# Designing a minibinder for the exposed strands of a bacterial VOC family protein

The site on this bacterial VOC family protein poses a mixed chemical problem. Its exposed strands offer backbone groups for hydrogen bonding, while hydrophobic and charged side chains lie close together along the strands and neighbouring loops. A binder has to cover the greasy surface without leaving polar groups buried and unpaired.

Target sequence: MTGAGHPDDGKPGPRPVYSPDYYGGFVLDPDGNSAEAVHHGRAREGDNRIDHLWIRVADLEASKRFYETVGPFGGFVLAGEWPERRHFRGENRSFSVIRDDRPPTENLHIAFPAADNATVDEFHRALVAAGYRDNGAPGERGYHPGYYGAFVLDPDANNVEVVCHNR

Starting minibinder, 68 residues: MTVSKTNKDGSTVTLDIDDDDRVTISRDGDELFSADFNDPSIEFGLGTDEDGDSFFAVTFKDGRVVKF

Backbone model:
């Protein structure tokens, strides 16, 4: 677990570590009324599969444009729109960006697999040419042999990668 | 797709969705949780705590919440 008021430092173990203080925060405002009202009140179950992963953003339209720009290289398309939510979906990629009164999501790394290095190169070139912040030119990384990735920052400064694993 | 965050202690927690919509949450490569992403009894959230750090949350329909 983390050190944010929790004594467990998240050591590997047989099961997750729970915190009573943190349960209080989630249990007190129920079922995510404020967050879910943005996404569930406008979502139709018949649109697509259920999407349970939400990333909070400061500017919904800016984030929509960013992820639409990534989509051709990241293997996803805009699949749903609601007043405070945009849903993106691909073969193994499903997430929404949402805007509500809560702070935007920060300090995340998001990686989308691509089929070849050329797609990684095109991702980086296109996003930087569109004016987005460069966070790492295409190249091999040391995570495993053949790992080839590039990085840009989204409008909330989360790290967005397109990667070819070459395996 | 993969989403990850690095905790203050330097550990990395990762949420991965594979080709069959299986979600795996791991810490530094050790699996902590897995489920079907389309399971209607489970909700995955991304939050920010009081210190400004991101966390993954899994909410079960009985109201239990597990933080990673």
């Amino acid at each position: 677990m983390t050190g944010a008021g929790h004594p467990d430092d998240g050591k590997p173990g047989p099961r997750p570590v729970y915190s009573p203080d943190y349960y209080g925060g989630f249990v007190l405002d129920p079922d995510g009324n404020s967050a879910e009202a943005v996404h569930h009140g406008r979502a139709r179950e018949g649109d697509n599969r259920i999407d349970h992963l939400w990333i909070r953003v400061a500017d919904l339209e800016a984030s929509k444009r960013f992820y639409e720009t990534v989509g051709p290289f990241g293997g996803f398309v805009l699949a749903g729109e609601w007043p405070e939510r945009r849903h993106f979906r691909g073969e193994n990629r499903s997430f929404s960006v949402i805007r509500d009164d809560r702070p935007p999501t920060e300090n995340l790394h998001i990686a989308f697999p691509a089929a070849d290095n050329a797609t990684v190169d095109e991702f980086h070139r296109a996003l930087v040419a569109a004016g987005y912040r460069d966070n790492g030119a295409p190249g091999e990384r040391g995570y495993h042999p053949g790992y080839y990735g590039a990085f840009v920052l989204d409008p909330d400064a989360n790290n967005v990668e397109v990667v070819c694993h070459n395996r | 797709m993969t989403v990850s965050k690095t905790n203050k202690d330097g550990s990395t927690v990762t949420l991965d969705i594979d080709d069959d919509d299986r979600v795996t949450i791991s810490r530094d490569g050790d699996e902590l949780f897995s489920a079907d992403f389309n399971d209607p009894s489970i909700e995955f959230g991304l939050g920010t705590d009081e210190d400004g750090d991101s966390f993954f949350a899994v909410t079960f329909k009985d109201g239990r919440v597990v933080k990673f």

Every structure and change in binding here comes from computation, not from measurement. Each step mutates the parent, meaning the best design so far, and all mutated residues belong to the binder.

## Step 1: Asp21 to Glu

Asp21, on binder strand 3, has no stable contact with the target. Under the mutation to Glu, predicted affinity does not move appreciably, and the parent stays. The longer side chain forms a salt bridge with target Arg49 as the binder repositions. The cost of desolvating the pair may cancel its attraction.

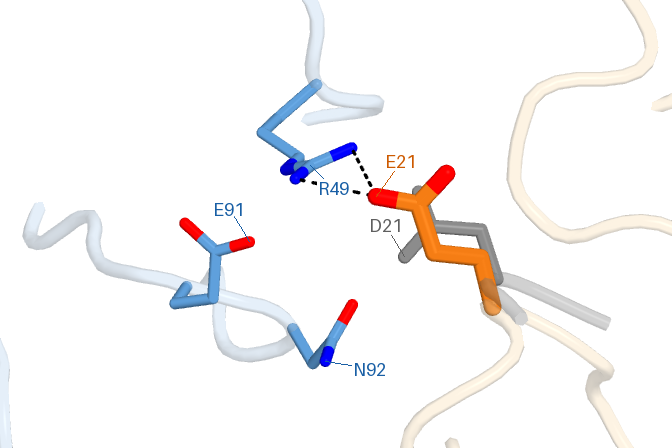
Asp21 to Glu, with the old side chain gray, the new one orange, and target Arg49, Glu91 and Asn92 blue. Dashes in these pictures mark polar contacts in a single prediction; only those that persist from model to model count as bonds in the text.

## Step 2: Met1 to Tyr and Phe55 to Leu

Met1, on strand 1, pairs its backbone with target Asn92 and rests against target Arg93, Phe95 and Phe112. Phe55, on strand 6, contacts target Tyr22. The takeaway for Tyr1 with Leu55 is that predicted binding deteriorates sharply, so neither is kept. No reliable pose emerges. A rigid ring may not fit where flexible Met does, but either mutation could be responsible.

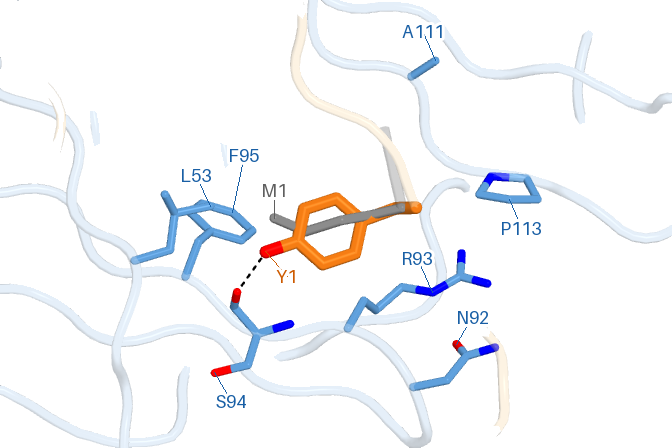
Met1 to Tyr, near target Asn92, Arg93, Phe95 and Ala111.

## Step 3: Asn7 to Glu

Asn7 lies on strand 1 without a regular target partner. The binder with Glu here is expected to bind less avidly than the parent and is set aside. The pose changes, but Glu finds no partner either, so the contacts do not explain the loss.

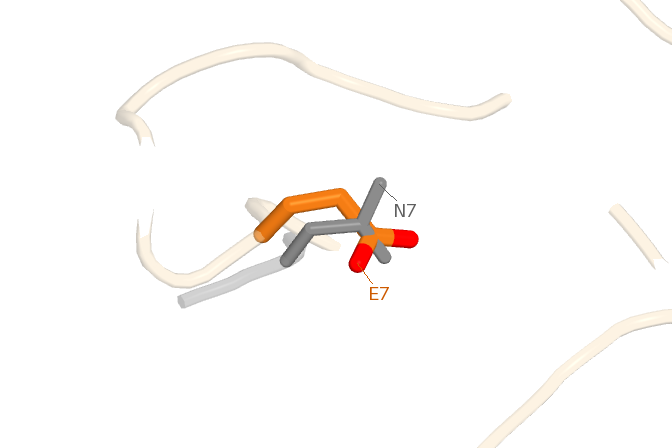
Asn7 to Glu, with the old binder overlaid on the new pose and no target residue near enough to draw.

## Step 4: Phe37 to Leu and Ser54 to Phe

Phe37, in a binder loop, lies against target His52, Leu53 and Ser94. Ser54, on strand 6, hydrogen bonds to the backbone of target Glu106. Computationally, the double mutant binds unfavorably compared with the parent and is dropped.

In the altered pose, Leu37 disengages, Phe54 meets target Thr105, and binder Leu46 leaves target Leu108. Losing the aromatic packing, the hydrogen bond or both could account for the decline.

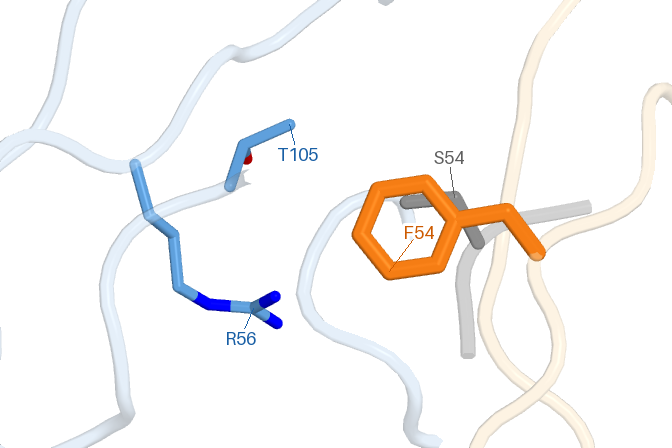
Ser54 to Phe beside target Arg56 and Thr105, with the old binder overlaid on the new pose.

## Step 5: Val66 to Ile and Lys67 to Val

On strand 7, Val66 contacts target Pro16 and Tyr18, and Lys67 lies against target Tyr22. The binder with Ile66 and Val67 is predicted to underperform the parent, which is retained.

Ile66 has no lasting contact, and Val67 meets target Leu28. The repositioned binder also gains a salt bridge from its Glu43 to target Arg44 and packing from its Leu46 to target Thr105. These apparently fail to repay what is lost.

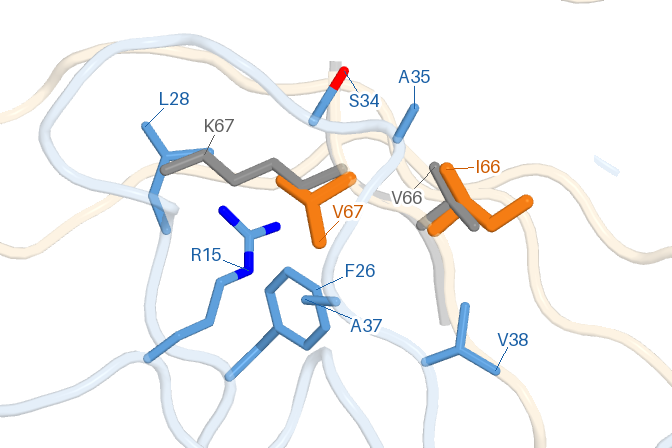
Val66 to Ile and Lys67 to Val near target Phe26, Leu28 and Val38, with the old binder overlaid on the new pose.

## Step 6: Val3 to Ile and Lys5 to Phe

Both strand 1 residues touch target Leu108, and Val3 also reaches target Ile110. If both mutations are made, the binder is predicted to bind far worse, so they are discarded. The complex cannot be modelled with confidence. Extra bulk may disrupt the strand pairing, though the two effects cannot be separated.

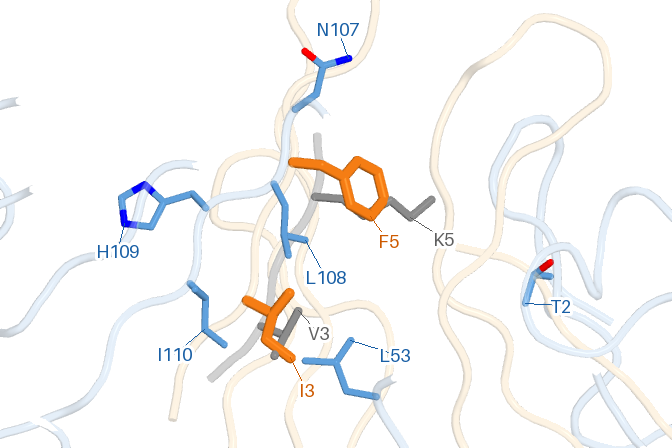
Val3 to Ile and Lys5 to Phe, near target Leu108, His109 and Ile110.

## Step 7: Glu43 to Asp

Glu43, on strand 5, leans against target Trp54. With Asp in its place, computed affinity is essentially unchanged, and the parent stays. The pose adjusts, and the shorter acid touches and hydrogen bonds to target His52, perhaps trading one contact for another of similar worth.

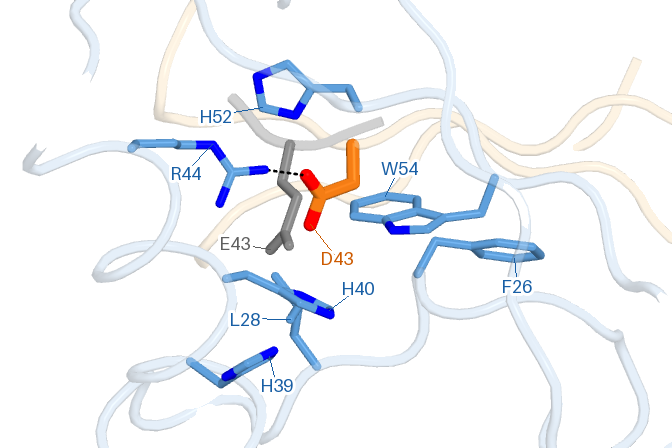
Glu43 to Asp, near target Arg44, His52 and Trp54.

## Step 8: Phe55 to Trp and Lys67 to Leu

Binder Phe55 and Lys67 both contact target Tyr22. For Trp55 with Leu67, the takeaway is that modelled binding deteriorates, and the pair is dropped. The binder moves, leaving Trp55 without a stable contact and Leu67 just grazing target Val17. Losing the tyrosine packing is a plausible cause, but neither mutation can be singled out.

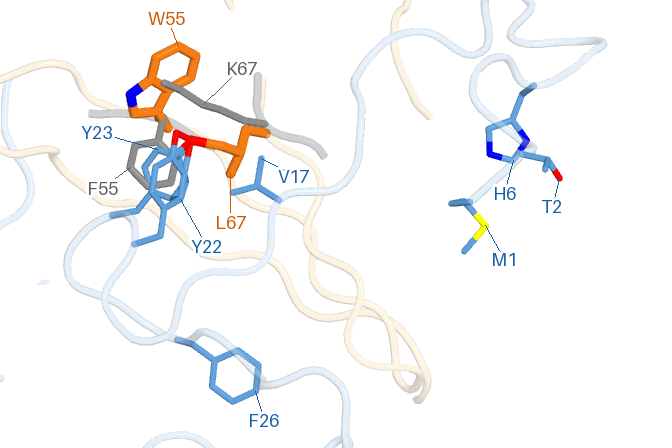
Phe55 to Trp and Lys67 to Leu, near target Val17, Tyr22 and Phe26.

## Step 9: Gly47 to Asp

Gly47, on strand 5, makes no consistent contact with the target. The binder with Asp here is expected to bind more avidly than the parent, and it becomes the new parent.

The carboxylate forms salt bridges with target Arg56 and Arg102, and binder Thr48 gains a backbone hydrogen bond to that same Arg102. As the pose changes, binder Phe37 and Phe44 stop packing against target His52, and binder Ser54 releases target Glu106. Placing a negative charge beside the paired arginines probably outweighs these losses.

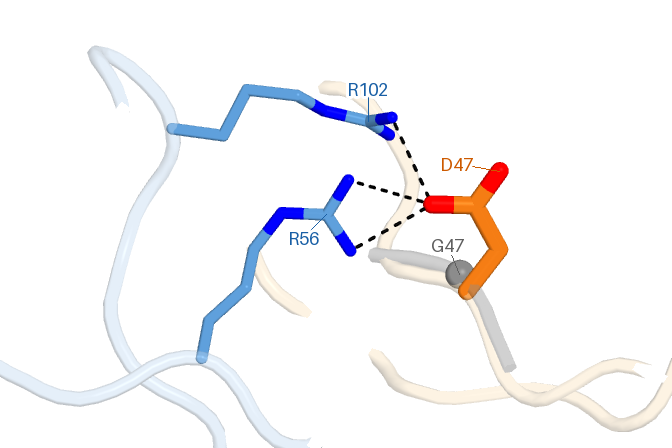
Gly47 to Asp beside target Arg56 and Arg102, with the old binder overlaid on the new pose.

## Step 10: Asp21 to Asn

In this parent, Asp21 hydrogen bonds to target Asn92. Computationally, the binder carrying Asn21 binds comparably, and Asp stays. The amide preserves that bond, although binder Met1 and Asp18 lose their backbone bonds to target Asn92 in the adjusted pose. With Glu also tolerated earlier, neither length nor charge seems critical here.

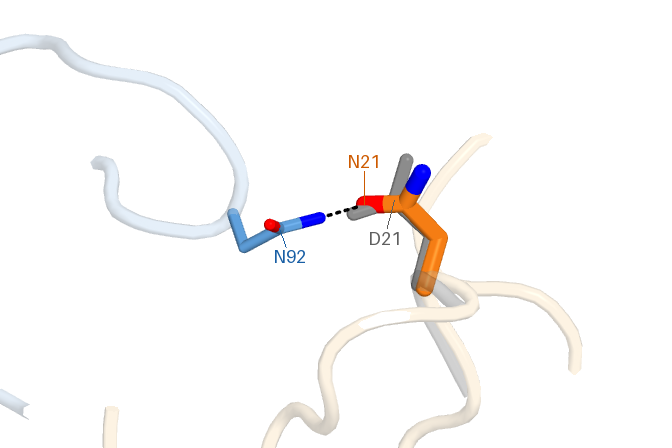
Asp21 to Asn beside target Asn92, with the old binder overlaid on the new pose.

## Step 11: Ile17 to Val and Gly45 to Pro

Ile17, on strand 2, sits against target Asn92, while Gly45, on strand 5, only brushes target His52 and Leu53. The binder with Val17 and Pro45 underperforms the parent in the prediction and is not kept.

Pro45 meets target Trp54, and binder Phe37 and Phe44 regain target His52 as the binder moves. However, Val17 scarcely reaches target Asn92, and binder Met1 loses target Asn92 and Phe95. Loosening in that region may outweigh the gains.

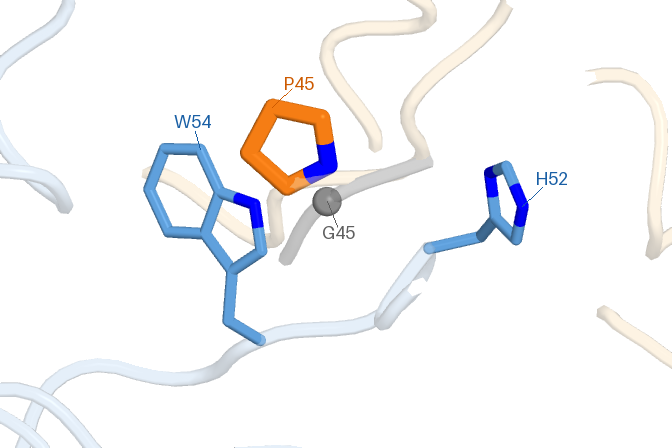
Gly45 to Pro beside target His52 and Trp54, with the old binder overlaid on the new pose.

## Step 12: Gly45 to Ala

Gly45, still in light contact with target His52 and Leu53, now changes alone. If it becomes Ala, the binder is predicted to bind about equally well, so Gly stays.

The methyl group rests on target His52. In the new pose, gains such as backbone pairing between binder Thr6 and target Asn107 may balance losses such as binder Met1 leaving target Phe95.

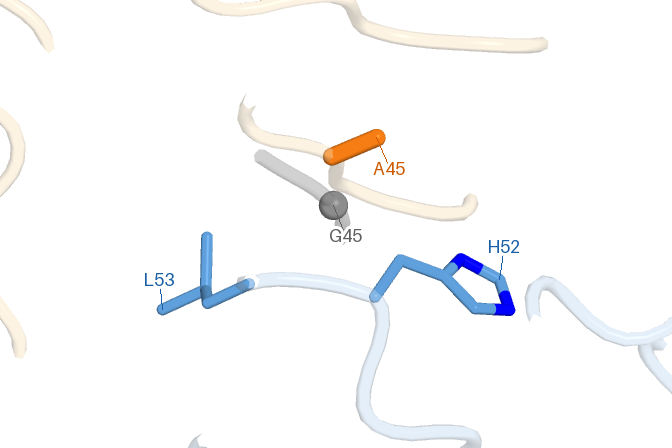
Gly45 to Ala, beside target His52 and Leu53.

## Step 13: Arg22 to Trp

Binder Arg22, on strand 3, has no settled target partner. Under the mutation to Trp, predicted affinity stays about level, and the parent is retained. The indole lies against target His40, and binder Phe44 regains target His52 as the pose adjusts. This added packing appears to bring little net benefit.

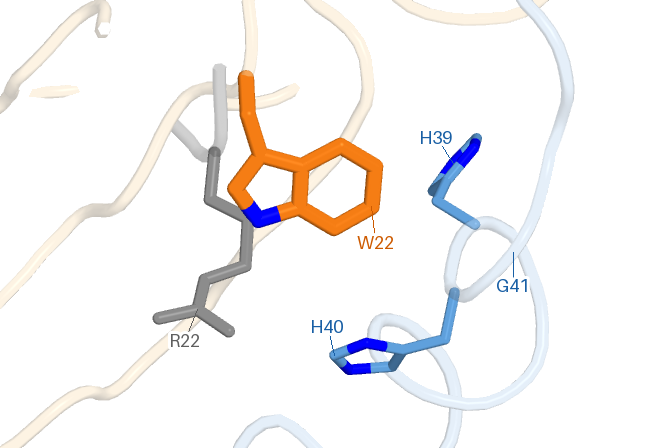
Arg22 to Trp, near target His39, His40 and Gly41.

## Step 14: Lys61 to Leu

Lys61, in a binder loop, skims target His39 and His40. The takeaway for Leu61 is that computed binding holds roughly steady, so Lys remains. The binder moves and Leu makes no lasting contact, suggesting that the original touch contributes little.

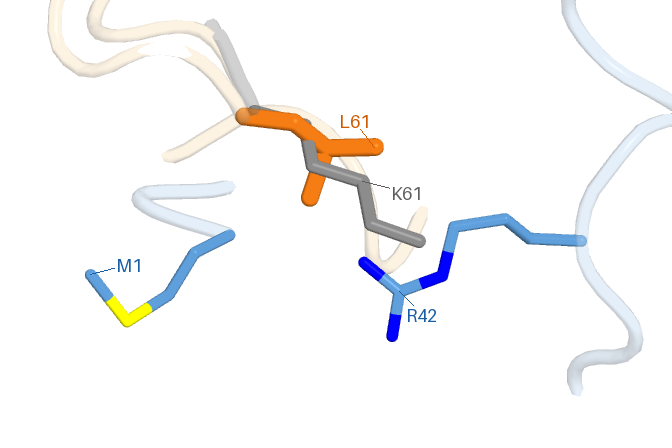
Lys61 to Leu near target Met1 and Arg42, with the old binder overlaid on the new pose.

## Step 15: Gly45 to Pro and Thr59 to Gln

Gly45 brushes target His52 and Leu53, and Thr59, on strand 6, contacts target His40. The binder with Pro45 and Gln59 is expected to bind far more avidly than the parent. Both mutations are carried forward alongside Asp47.

Pro45 again lies against target Trp54, while Gln59 only grazes target Val38 and Gly41. In the new pose, binder Phe37 packs against target His52 and Leu53 and makes a backbone hydrogen bond to the histidine. Binder Met1 loses target Phe95, and binder Asp18 and Asp21 lose their bonds to target Asn92.

Proline rings often stack well on tryptophan, but this contact also appears in the step 11 variant, which fares worse. The benefit therefore seems to depend on the accompanying mutation.

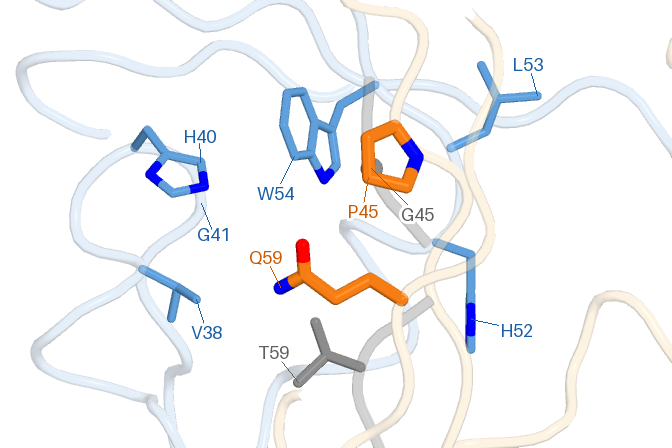
Gly45 to Pro and Thr59 to Gln, near target Val38, His40, Gly41, His52 and Trp54.

## Step 16: Glu43 to His

Glu43 now hydrogen bonds to target Trp54. Computationally, the binder carrying His43 binds very unfavorably compared with the parent and is rejected.

His43 makes only glancing contact with target Asp51 and His52. The binder shifts, breaking the backbone bonds from its Phe44 to target Trp54 and from its Leu46 to target Thr105. Since Asp is tolerated in an earlier parent, an acid here may help hold strand 5 in place.

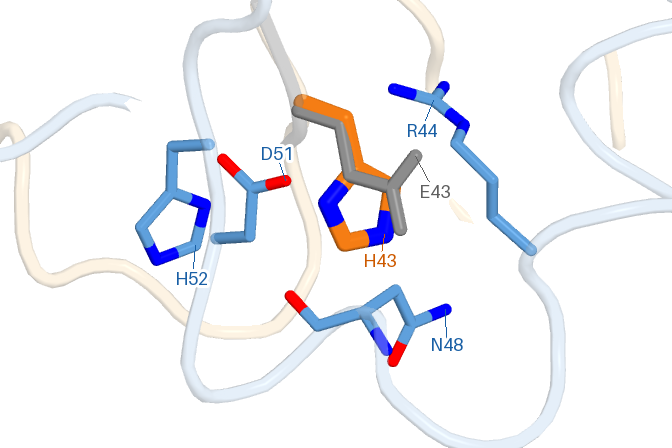
Glu43 to His near target Arg44, Asp51 and His52, with the old binder overlaid on the new pose.

## Step 17: Val3 to Thr

Val3 nestles against target Leu108 and Ile110. The binder with Thr3 is predicted to underperform the parent by a wide margin, so Val stays.

Thr3 keeps target Leu108 but loses Ile110, and binder Met1 and Ile17 lose their hold on target Asn92 as the pose changes. Thr closely resembles Val in shape, so the likely problem is a hydroxyl facing a hydrophobic patch.

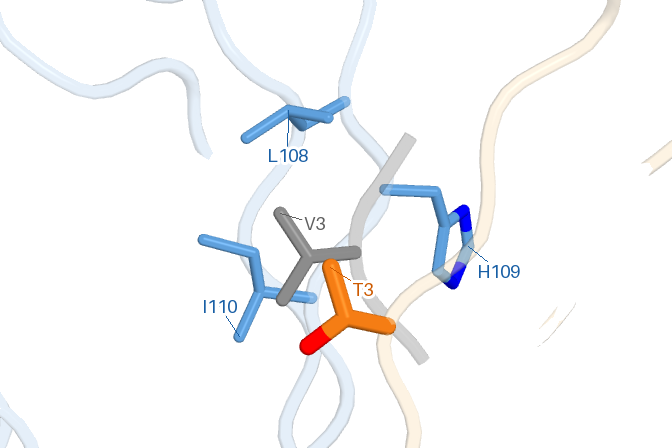
Val3 to Thr, beside target Leu108, His109 and Ile110.

## Step 18: Gln59 to Thr

Gln59 has only faint contact with target Val38 and Gly41. If it reverts to Thr, the binder is predicted to bind far worse, and Gln is retained.

Thr59 has no stable partner. In the altered pose, binder Met1 and Phe44 lose backbone pairing with target Asn92 and Trp54 respectively, and binder Leu15 leaves target Leu53. This reversion isolates Gln59 as important when Pro45 is present. Its own contacts do not explain so large an effect, which may arise through the binder's overall seating.

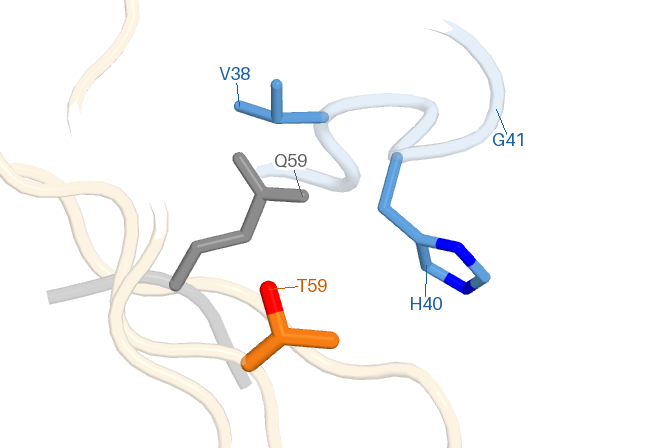
Gln59 to Thr, near target Val38, His40 and Gly41.

## Step 19: Ser54 to Asp

Binder Ser54 again hydrogen bonds to the backbone of target Glu106 in this parent. Under the mutation to Asp, predicted affinity moves steeply downward, so Ser stays.

Asp54 rests against target Thr105 without that bond. The binder shifts, and despite new packing by its Met1 and Lys5, its Phe44 loses target Leu53 and Trp54. Neither Asp nor the earlier Phe offers a side chain that donates a hydrogen bond, so a small hydroxyl may suit this spot best.

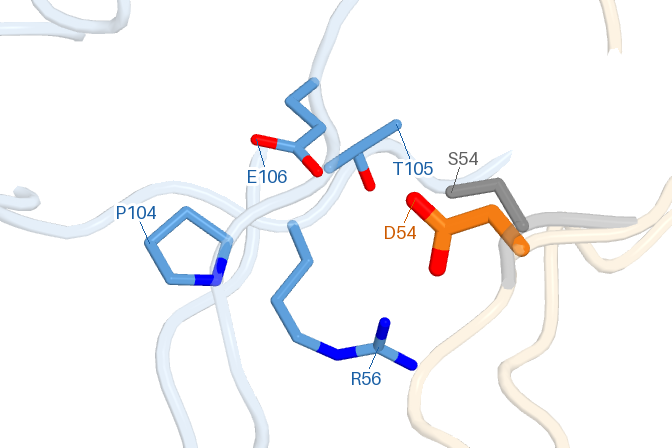
Ser54 to Asp near target Arg56, Thr105 and Glu106, with the old binder overlaid on the new pose.

## The design with Gly45 to Pro, Gly47 to Asp and Thr59 to Gln

The best design overall comes from step 15. It is predicted to bind far better than the starting minibinder, and its interface is modelled with confidence.

Final sequence: MTVSKTNKDGSTVTLDIDDDDRVTISRDGDELFSADFNDPSIEFPLDTDEDGDSFFAVQFKDGRVVKF

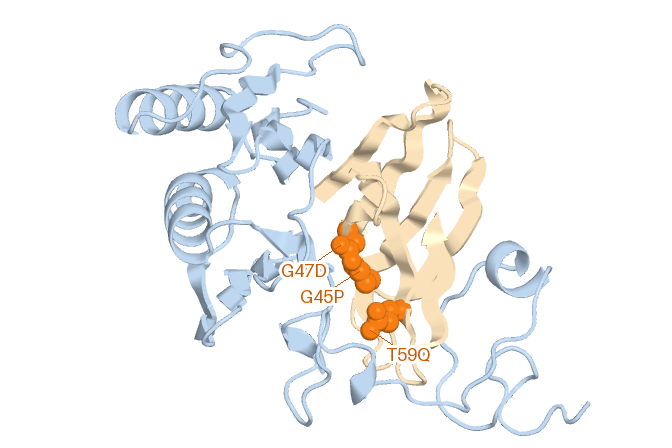
The final complex, with the target pale blue, the binder pale orange, and the changed side chains Pro45, Asp47 and Gln59 as orange spheres.

## What this target wants from a binder

The predictions favor backbone pairing in two places. Binder strand 1 bonds to target Asn92, Ala111 and His109, and binder strand 5 bonds to target His52 and Trp54. Hydrophobic side chains support both. Binder position 3 favors a compact nonpolar residue such as Val against target Leu108 and Ile110, while binder Phe37, Phe44 and Leu46 cover target Leu53 and its neighbours.

Charge appears to help when it is well placed. On the binder, the predictions favor Asp47 facing target Arg56 and Arg102, an acid at position 43, and the small, neutral Ser54 beside the backbone of target Glu106. They also favor binder Pro45 against target Trp54 in combination with binder Gln59. Gln59 is untested without the proline, so the two are best kept together.

The predictions argue against Thr at binder position 3, His at 43, Asp at 54 and a return to Thr at 59. Added bulk on strand 1 and replacements at positions 37, 55, 66 and 67 also look risky, although that evidence comes only from paired mutations. Binder positions 21, 22 and 61 tolerate the changes tried without a computed gain. Even a new salt bridge or aromatic contact can leave predicted binding unchanged, so each mutation needs to be judged across the whole interface.